User: The target is an ShKT domain-containing protein from unclassified Deltaproteobacteria.

Target sequence: MLLGGSQKSAEQVVVSERSKIHGIAQSLGLSDGTAAMVSGATRHSCLETCQLKDDLCRSSDTICDIAKQHHDAEFSDTCLWASTLCTEAKDSCRRCEP

Starting antibody, with heavy (HC) and light (LC) chains each numbered sequentially: VH: EVQLVESGGGLVQPGGSLRLSCAASGFSVSNQQIHWVRQAPGKGLEWVAYIYLPSSSTSYADSVKGRFTISADTSKNTAYLQMNSLRAEDTAVYYCARYNPRPVSDDDATYWGQGTLVTVSS VL: DIQMTQSPSSLSASVGDRVTITCRASQSIDDDLAWYQQKPGKAPKLLIYSASNLQSGVPSRFSGSGSGTDFTLTISSLQPEDFATYYCQQLYSLRTTFGQGTKVEIK

Co-folded model of the target and the binder:
Amino acid sequence: MLLGGSQKSAEQVVVSERSKIHGIAQSLGLSDGTAAMVSGATRHSCLETCQLKDDLCRSSDTICDIAKQHHDAEFSDTCLWASTLCTEAKDSCRRCEP
Amino acid sequence: EVQLVESGGGLVQPGGSLRLSCAASGFSVSNQQIHWVRQAPGKGLEWVAYIYLPSSSTSYADSVKGRFTISADTSKNTAYLQMNSLRAEDTAVYYCARYNPRPVSDDDATYWGQGTLVTVSS
Amino acid sequence: DIQMTQSPSSLSASVGDRVTITCRASQSIDDDLAWYQQKPGKAPKLLIYSASNLQSGVPSRFSGSGSGTDFTLTISSLQPEDFATYYCQQLYSLRTTFGQGTKVEIK
């Protein structure tokens, strides 16, 4: 449990994971709170969609673990944002698999 | 203190409309998931809709899609459920709730309002 | 949508009994499951979040277990105030769904 031990280290990890989530959300056509993100969606196979979901949710878990460790309101808000996108990605993967 | 207060329920005829309000305090609707859940008399809980403003995300149960619209006004810290083309089966107590799919502490876990009754009857 | 099946639909029990309620999801929902208690005329009250985490202010006789598809709520020693209806809820999807409920009645 060495993810973001110090406040500065935690902030750096959260920024990095947040950037990963933005990129994956854009690729999946999920709205991450920026204008025009939905219009940037890329076509994916079902396997690719579900793999991207796994990657996004892994980044979300990392952010939420940091939020538990640091009791910081901004980290907690970022965890909710990330976990909400993870849930949307799960729905995208589920719709792809009949 | 976190609080959610529903209002706007009442008696309405089939085909009518109502707008429910969910006034929040102790947190901002602008960064939380707000859901509407209903419970028909003597029945279980049925999810109706959600709104999550940071991602501009909304969704609806199939039973209400096309008839109900969820929205929020951040300046009033209030979420709304506009219900159109009401049917007898929409009769229920309507709860609003702040949901968190991955709570990091007890403080950010799910909270429910006390509900507002909607009765759809001729 | 993800279907949640609760069992039993109702049960009768005496004060002091150990009560077990189960909830099964139609697909894996990891540990994204909550348990609620509801008394007549009241809003649901959160008991357990993330399958096993006890909400603040909830008595320790309540516990939750499980992950994936099979989940259990246990009341280790039933008290008079525990006669209520209990619901599970999956939060794996934003289109959250509930079990049909389990009514716990006094024997």

Advisor: All structures and binding changes here are computed, and none is measured.

User: What happens with HC Val104 to Thr plus LC Ser93 to Ala?

Advisor: Val104, in CDR-H3, rests against target Ala67, Lys68 and Cys79, while Ser93, in CDR-L3, hydrogen-bonds to target Asp91. Predicted binding is stronger, and this variant becomes the parent. Thr104 keeps the packing and adds a hydrogen bond to target Ser76. Ala93 loses its bond, and HC Arg102 loses a salt bridge to target Asp65. Threonine's hydroxyl on a valine-like shape may explain the gain, though neither swap is isolated.

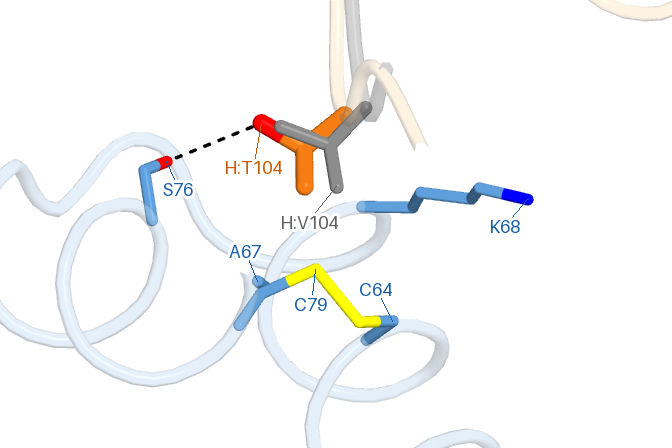
HC Val104 to Thr near target Ala67, Lys68, Ser76 and Cys79, with the old side chain gray, the new orange and the target blue. In every panel, a dashed line is a polar contact in that particular model; the discussion ignores those that don't recur across predictions.

User: And HC Pro103 to Asp?

Advisor: This CDR-H3 proline only grazes target Lys68. The modelled interface deteriorates sharply. Aspartate gains no salt bridge there, and the contacts explain little; proline may be holding the loop in shape.

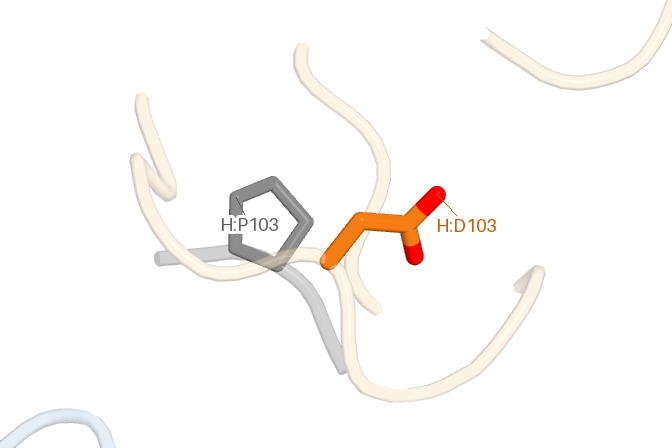
HC Pro103 to Asp, with no target residue close enough to draw.

User: How about HC Tyr52 to Ile with LC Asp30 to Thr?

Advisor: Tyr52, in CDR-H2, lies against target Leu80, Trp81 and Thr84 and hydrogen-bonds to Trp81's backbone. Asp30, in CDR-L1, brushes target Lys90. The pair is predicted to be harmful. Ile52 reaches only target Thr84 and Glu88, Thr30 has no lasting contact, and HC Gln33 and Ser57 lose their hydrogen bonds. Losing tyrosine's ring and hydroxyl plausibly contributes.

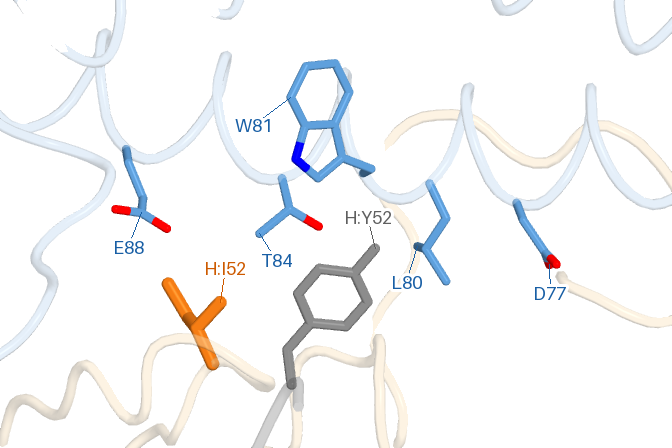
HC Tyr52 to Ile beside target Leu80, Trp81, Thr84 and Glu88.

User: What about HC Pro54 to Glu and LC Asp30 to Tyr?

Advisor: Pro54, in CDR-H2, skims target Gly33, and Asp30 skims target Lys90. Predicted binding is weaker. Glu54 only grazes target Gly33 and Trp81, and Tyr30 finds no stable partner. Lost loop rigidity or lost charge near the lysine could be responsible.

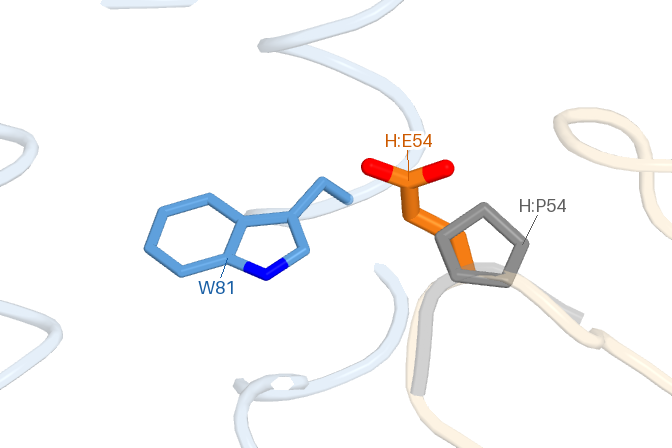
HC Pro54 to Glu near target Trp81.

User: Suppose HC Gln32 to Tyr comes with HC Ser55 to Pro?

Advisor: Gln32, in CDR-H1, lightly contacts target Asp77 and Leu80; Ser55, in CDR-H2, makes a backbone hydrogen bond to target Ser31. The modelled interface deteriorates badly, and the antibody cannot be placed reliably. Proline restricts the backbone and lacks an amide hydrogen, which might disrupt that bond, but Tyr32 may also be at fault.

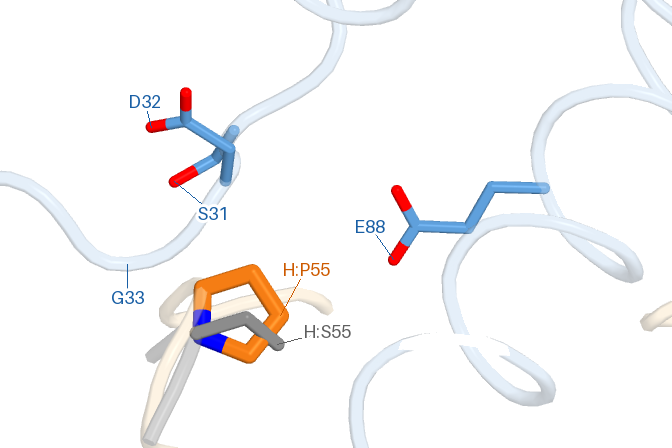
HC Ser55 to Pro near target Ser31, Asp32 and Gly33.

User: And HC Ser55 to Tyr with HC Asn100 to Gly?

Advisor: Ser55 has its bond to target Ser31, and Asn100, in CDR-H3, just reaches target Leu80. Together the swaps are predicted to be harmful. Tyr55 covers target Ser31, Asp32, Trp81, Thr84 and Leu85, bonding to Leu85's backbone instead of Ser31, while Gly100 loses contact. Glycine may loosen CDR-H3 enough to outweigh the extra packing, or the ring may fit poorly.

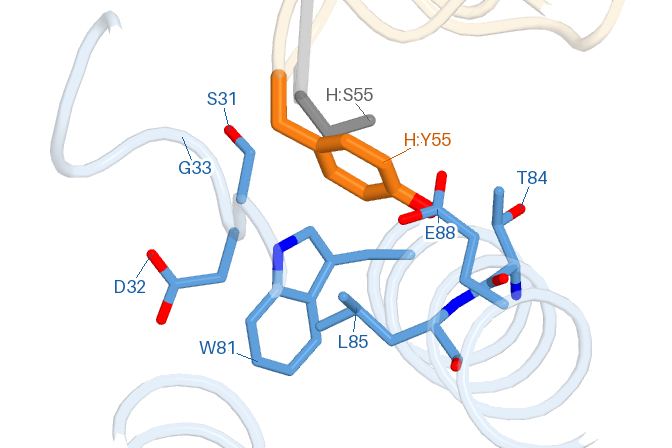
HC Ser55 to Tyr among target Ser31, Asp32, Trp81, Thr84 and Leu85.

User: What does HC Ser57 to Lys do?

Advisor: Ser57, in CDR-H2, hydrogen-bonds to target Glu88. The swap is predicted to be harmless but no help, so the parent stays. Lysine lies along Glu88 and forms a salt bridge, perhaps paying as much in lost water and mobility as it gains.

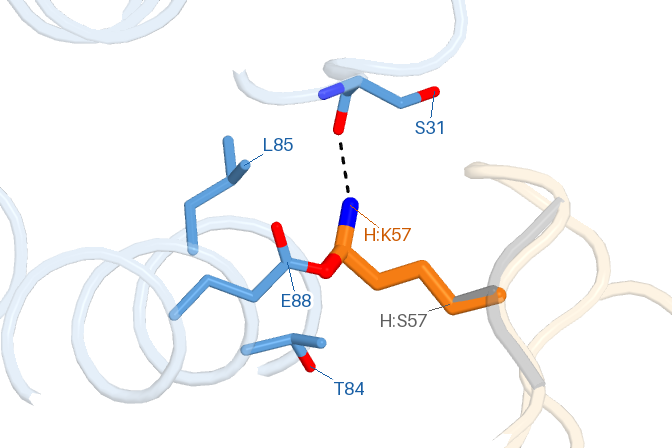
HC Ser57 to Lys beside target Glu88.

User: And HC Arg102 to Trp?

Advisor: This CDR-H3 arginine forms a salt bridge with target Asp61, touches Ser83 and sits near the like charge of Lys68. Predicted binding weakens. Tryptophan keeps only the Ser83 contact, and new LC contacts with target Asp91 and Arg94 do not compensate. The ring probably gives up the bridge without adding useful packing.

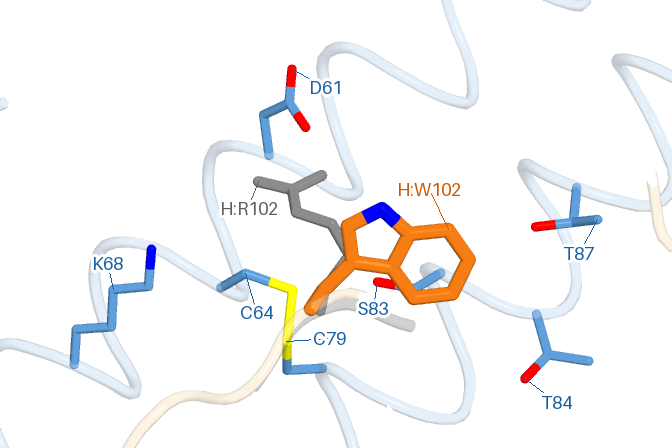
HC Arg102 to Trp near target Asp61, Lys68 and Ser83.

User: What if HC Tyr52 to Ile is paired with HC Ser57 to Arg?

Advisor: Tyr52 spans target Leu80, Trp81 and Thr84, and Ser57 bonds to target Glu88. The modelled interface deteriorates. Arg57 makes a salt bridge with Glu88, but Ile52 again misses Leu80 and Trp81, making it the likelier cause.

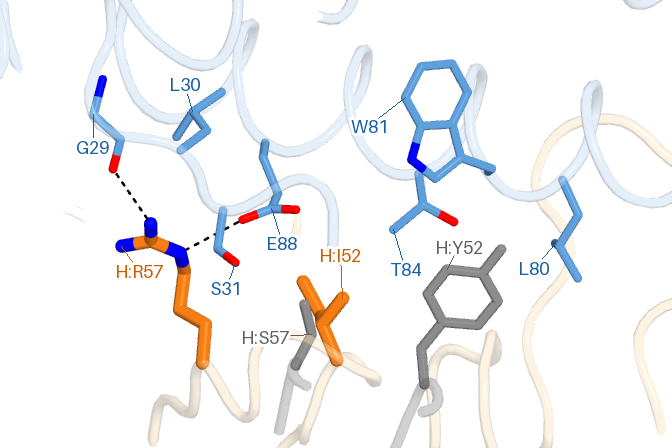
HC Tyr52 to Ile and HC Ser57 to Arg near target Leu80, Trp81, Thr84 and Glu88.

User: How do HC Arg102 to Leu and LC Gln27 to Tyr fare?

Advisor: Arg102 pairs with target Asp61, while Gln27, in CDR-L1, brushes target Arg94. Predicted binding is about unchanged, and the parent stays. Leu102 nestles against target Cys64 and Lys68; Tyr27 lies on target Arg94 and hydrogen-bonds to Glu97. These gains may offset the lost salt bridge.

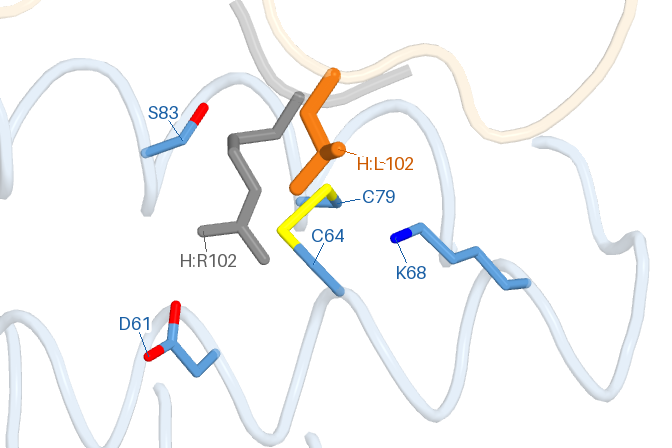
HC Arg102 to Leu near target Asp61, Cys64 and Lys68.

User: And HC Asn100 to Leu with LC Leu94 to Phe?

Advisor: Asn100 grazes target Leu80, and Leu94, in CDR-L3, sits against target Thr87 and Glu88. This variant is predicted to be very harmful, with no dependable bound arrangement. Phenylalanine might crowd the helix, or Asn100 might support its own loop; the pair cannot distinguish these.

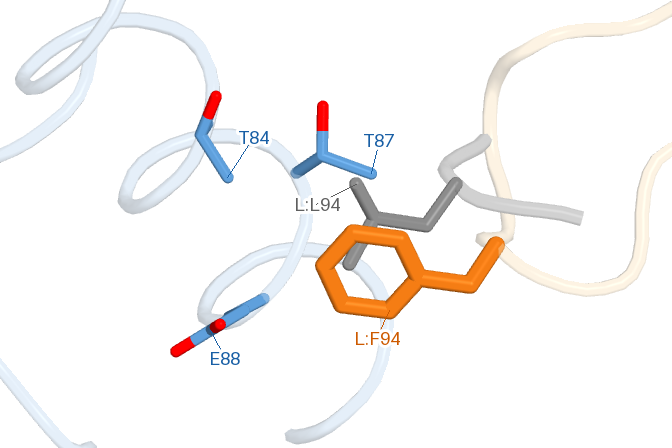
LC Leu94 to Phe near target Thr84, Thr87 and Glu88.

User: What about HC Gln33 to Val?

Advisor: Gln33, in CDR-H1, leans on target Leu80 and hydrogen-bonds to Thr84. Predicted binding is much weaker. Valine keeps the Leu80 contact but cannot make the bond, which suggests that a polar partner for Thr84 matters.

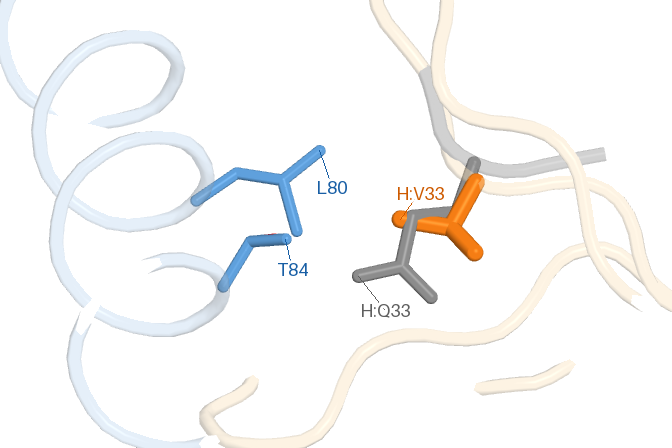
HC Gln33 to Val beside target Leu80 and Thr84.

User: And HC Tyr52 to Arg?

Advisor: The tyrosine covers target Leu80, Trp81 and Thr84 and bonds to Trp81's backbone. The modelled interface deteriorates severely, leaving the antibody's placement uncertain. A flexible, charged chain is probably a poor substitute for a ring on this largely nonpolar patch.

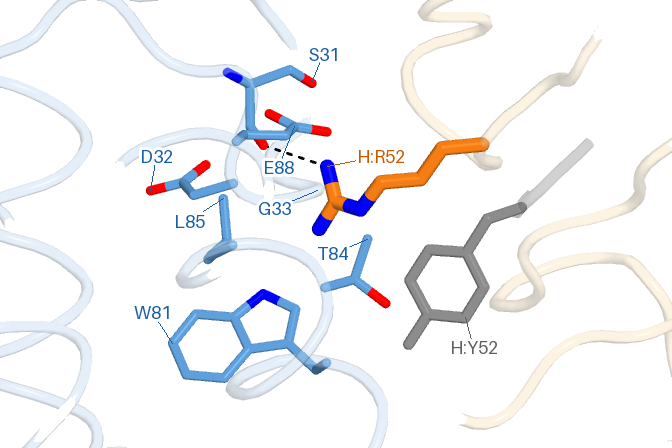
HC Tyr52 to Arg near target Trp81, Thr84 and Leu85.

User: What comes of HC Thr104 to Leu with HC Asp108 to Thr?

Advisor: Thr104 contacts target Ala67, Lys68 and Cys79 and bonds to Ser76, which Asp108, also in CDR-H3, just reaches. The pair is predicted to be harmless, without displacing the parent. Leu104 fits against target Cys64, Ala67, Ser76 and Cys79, while Thr108 makes no lasting contact. Nonpolar packing may stand in for the hydrogen bond.

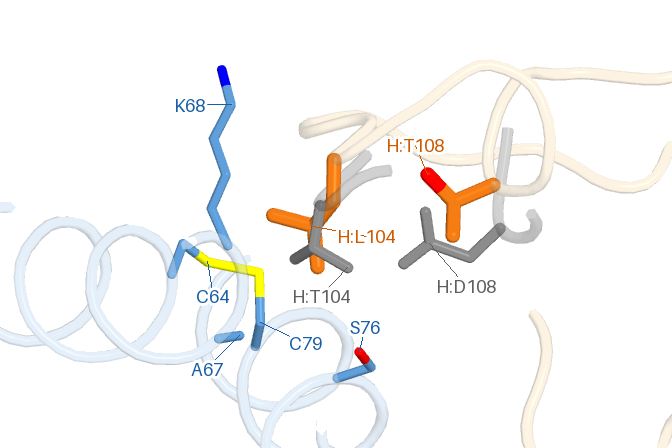
HC Thr104 to Leu and HC Asp108 to Thr, with target Cys64, Ala67, Ser76 and Cys79.

User: And HC Tyr52 to Leu with HC Pro101 to Ile?

Advisor: Tyr52 holds the target's Leu80, Trp81 and Thr84 patch; Pro101, in CDR-H3, skims target Leu80 and Ser83. Predicted binding is far weaker, and no reliable complex emerges. That fits the other losses of Tyr52, although removing proline could also unsettle CDR-H3.

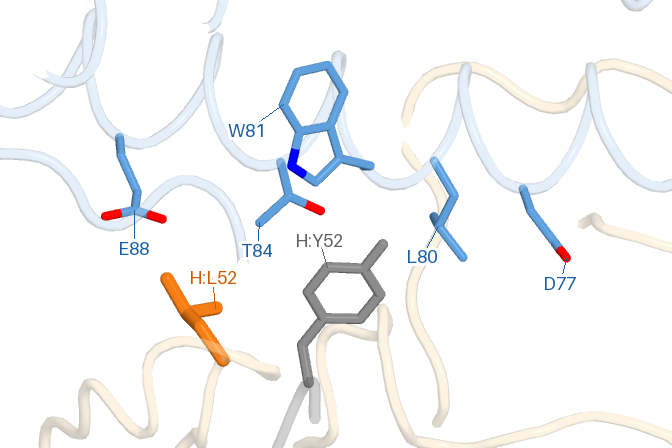
HC Tyr52 to Leu near target Leu80, Trp81 and Thr84.

User: What does HC Ser55 to Ile do?

Advisor: Ser55 contributes its backbone bond to target Ser31. The modelled interface improves, and this variant becomes the parent. Ile55 keeps the bond and adds packing against target Ser31, Asp32, Thr84 and Leu85. It probably fills the space between the target's loop and helix while preserving the bond that Tyr55 loses.

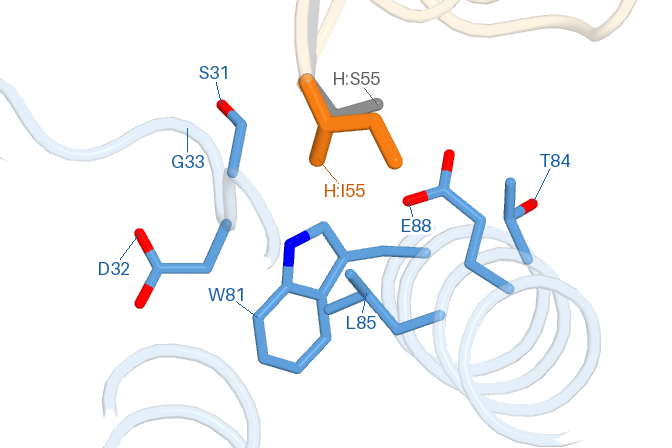
HC Ser55 to Ile among target Ser31, Asp32, Thr84 and Leu85.

User: Which design is best overall?

Advisor: The one carrying HC Ser55 to Ile, HC Val104 to Thr and LC Ser93 to Ala. Its predicted binding is much stronger than the starting antibody's, with moderate confidence in the modelled interface.

Final sequence: VH: EVQLVESGGGLVQPGGSLRLSCAASGFSVSNQQIHWVRQAPGKGLEWVAYIYLPISSTSYADSVKGRFTISADTSKNTAYLQMNSLRAEDTAVYYCARYNPRPTSDDDATYWGQGTLVTVSS VL: DIQMTQSPSSLSASVGDRVTITCRASQSIDDDLAWYQQKPGKAPKLLIYSASNLQSGVPSRFSGSGSGTDFTLTISSLQPEDFATYYCQQLYALRTTFGQGTKVEIK

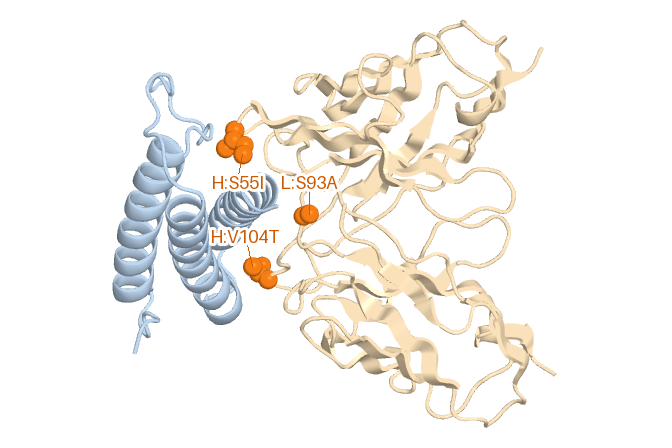
The final complex, with the target pale blue, the antibody pale orange and the changed side chains as orange spheres.

User: What does this target want from a binder?

Advisor: The predictions favor a tyrosine at HC 52 over target Leu80, Trp81 and Thr84, a hydrogen-bonding glutamine at HC 33 for target Thr84, and a branched nonpolar isoleucine at HC 55 that keeps the backbone bond to target Ser31. Threonine suits HC 104 near target Ser76, with leucine tolerated in a paired swap. Serine or lysine at HC 57 can serve target Glu88.

Around these, the best model pairs HC Arg102 with target Asp61, HC Asn31 with target Asp77, and LC Asp32 and Tyr92 with target Lys90, while LC Leu94 covers target Thr87, Glu88 and Asp91.

The predictions argue against replacing HC Tyr52, or putting valine at HC 33, tryptophan at HC 102 or aspartate at HC 103. Changing HC Pro54, Asn100, Pro101, LC Asp30 or LC Leu94 also looks risky, as does proline at HC 55, though that evidence comes only from paired swaps.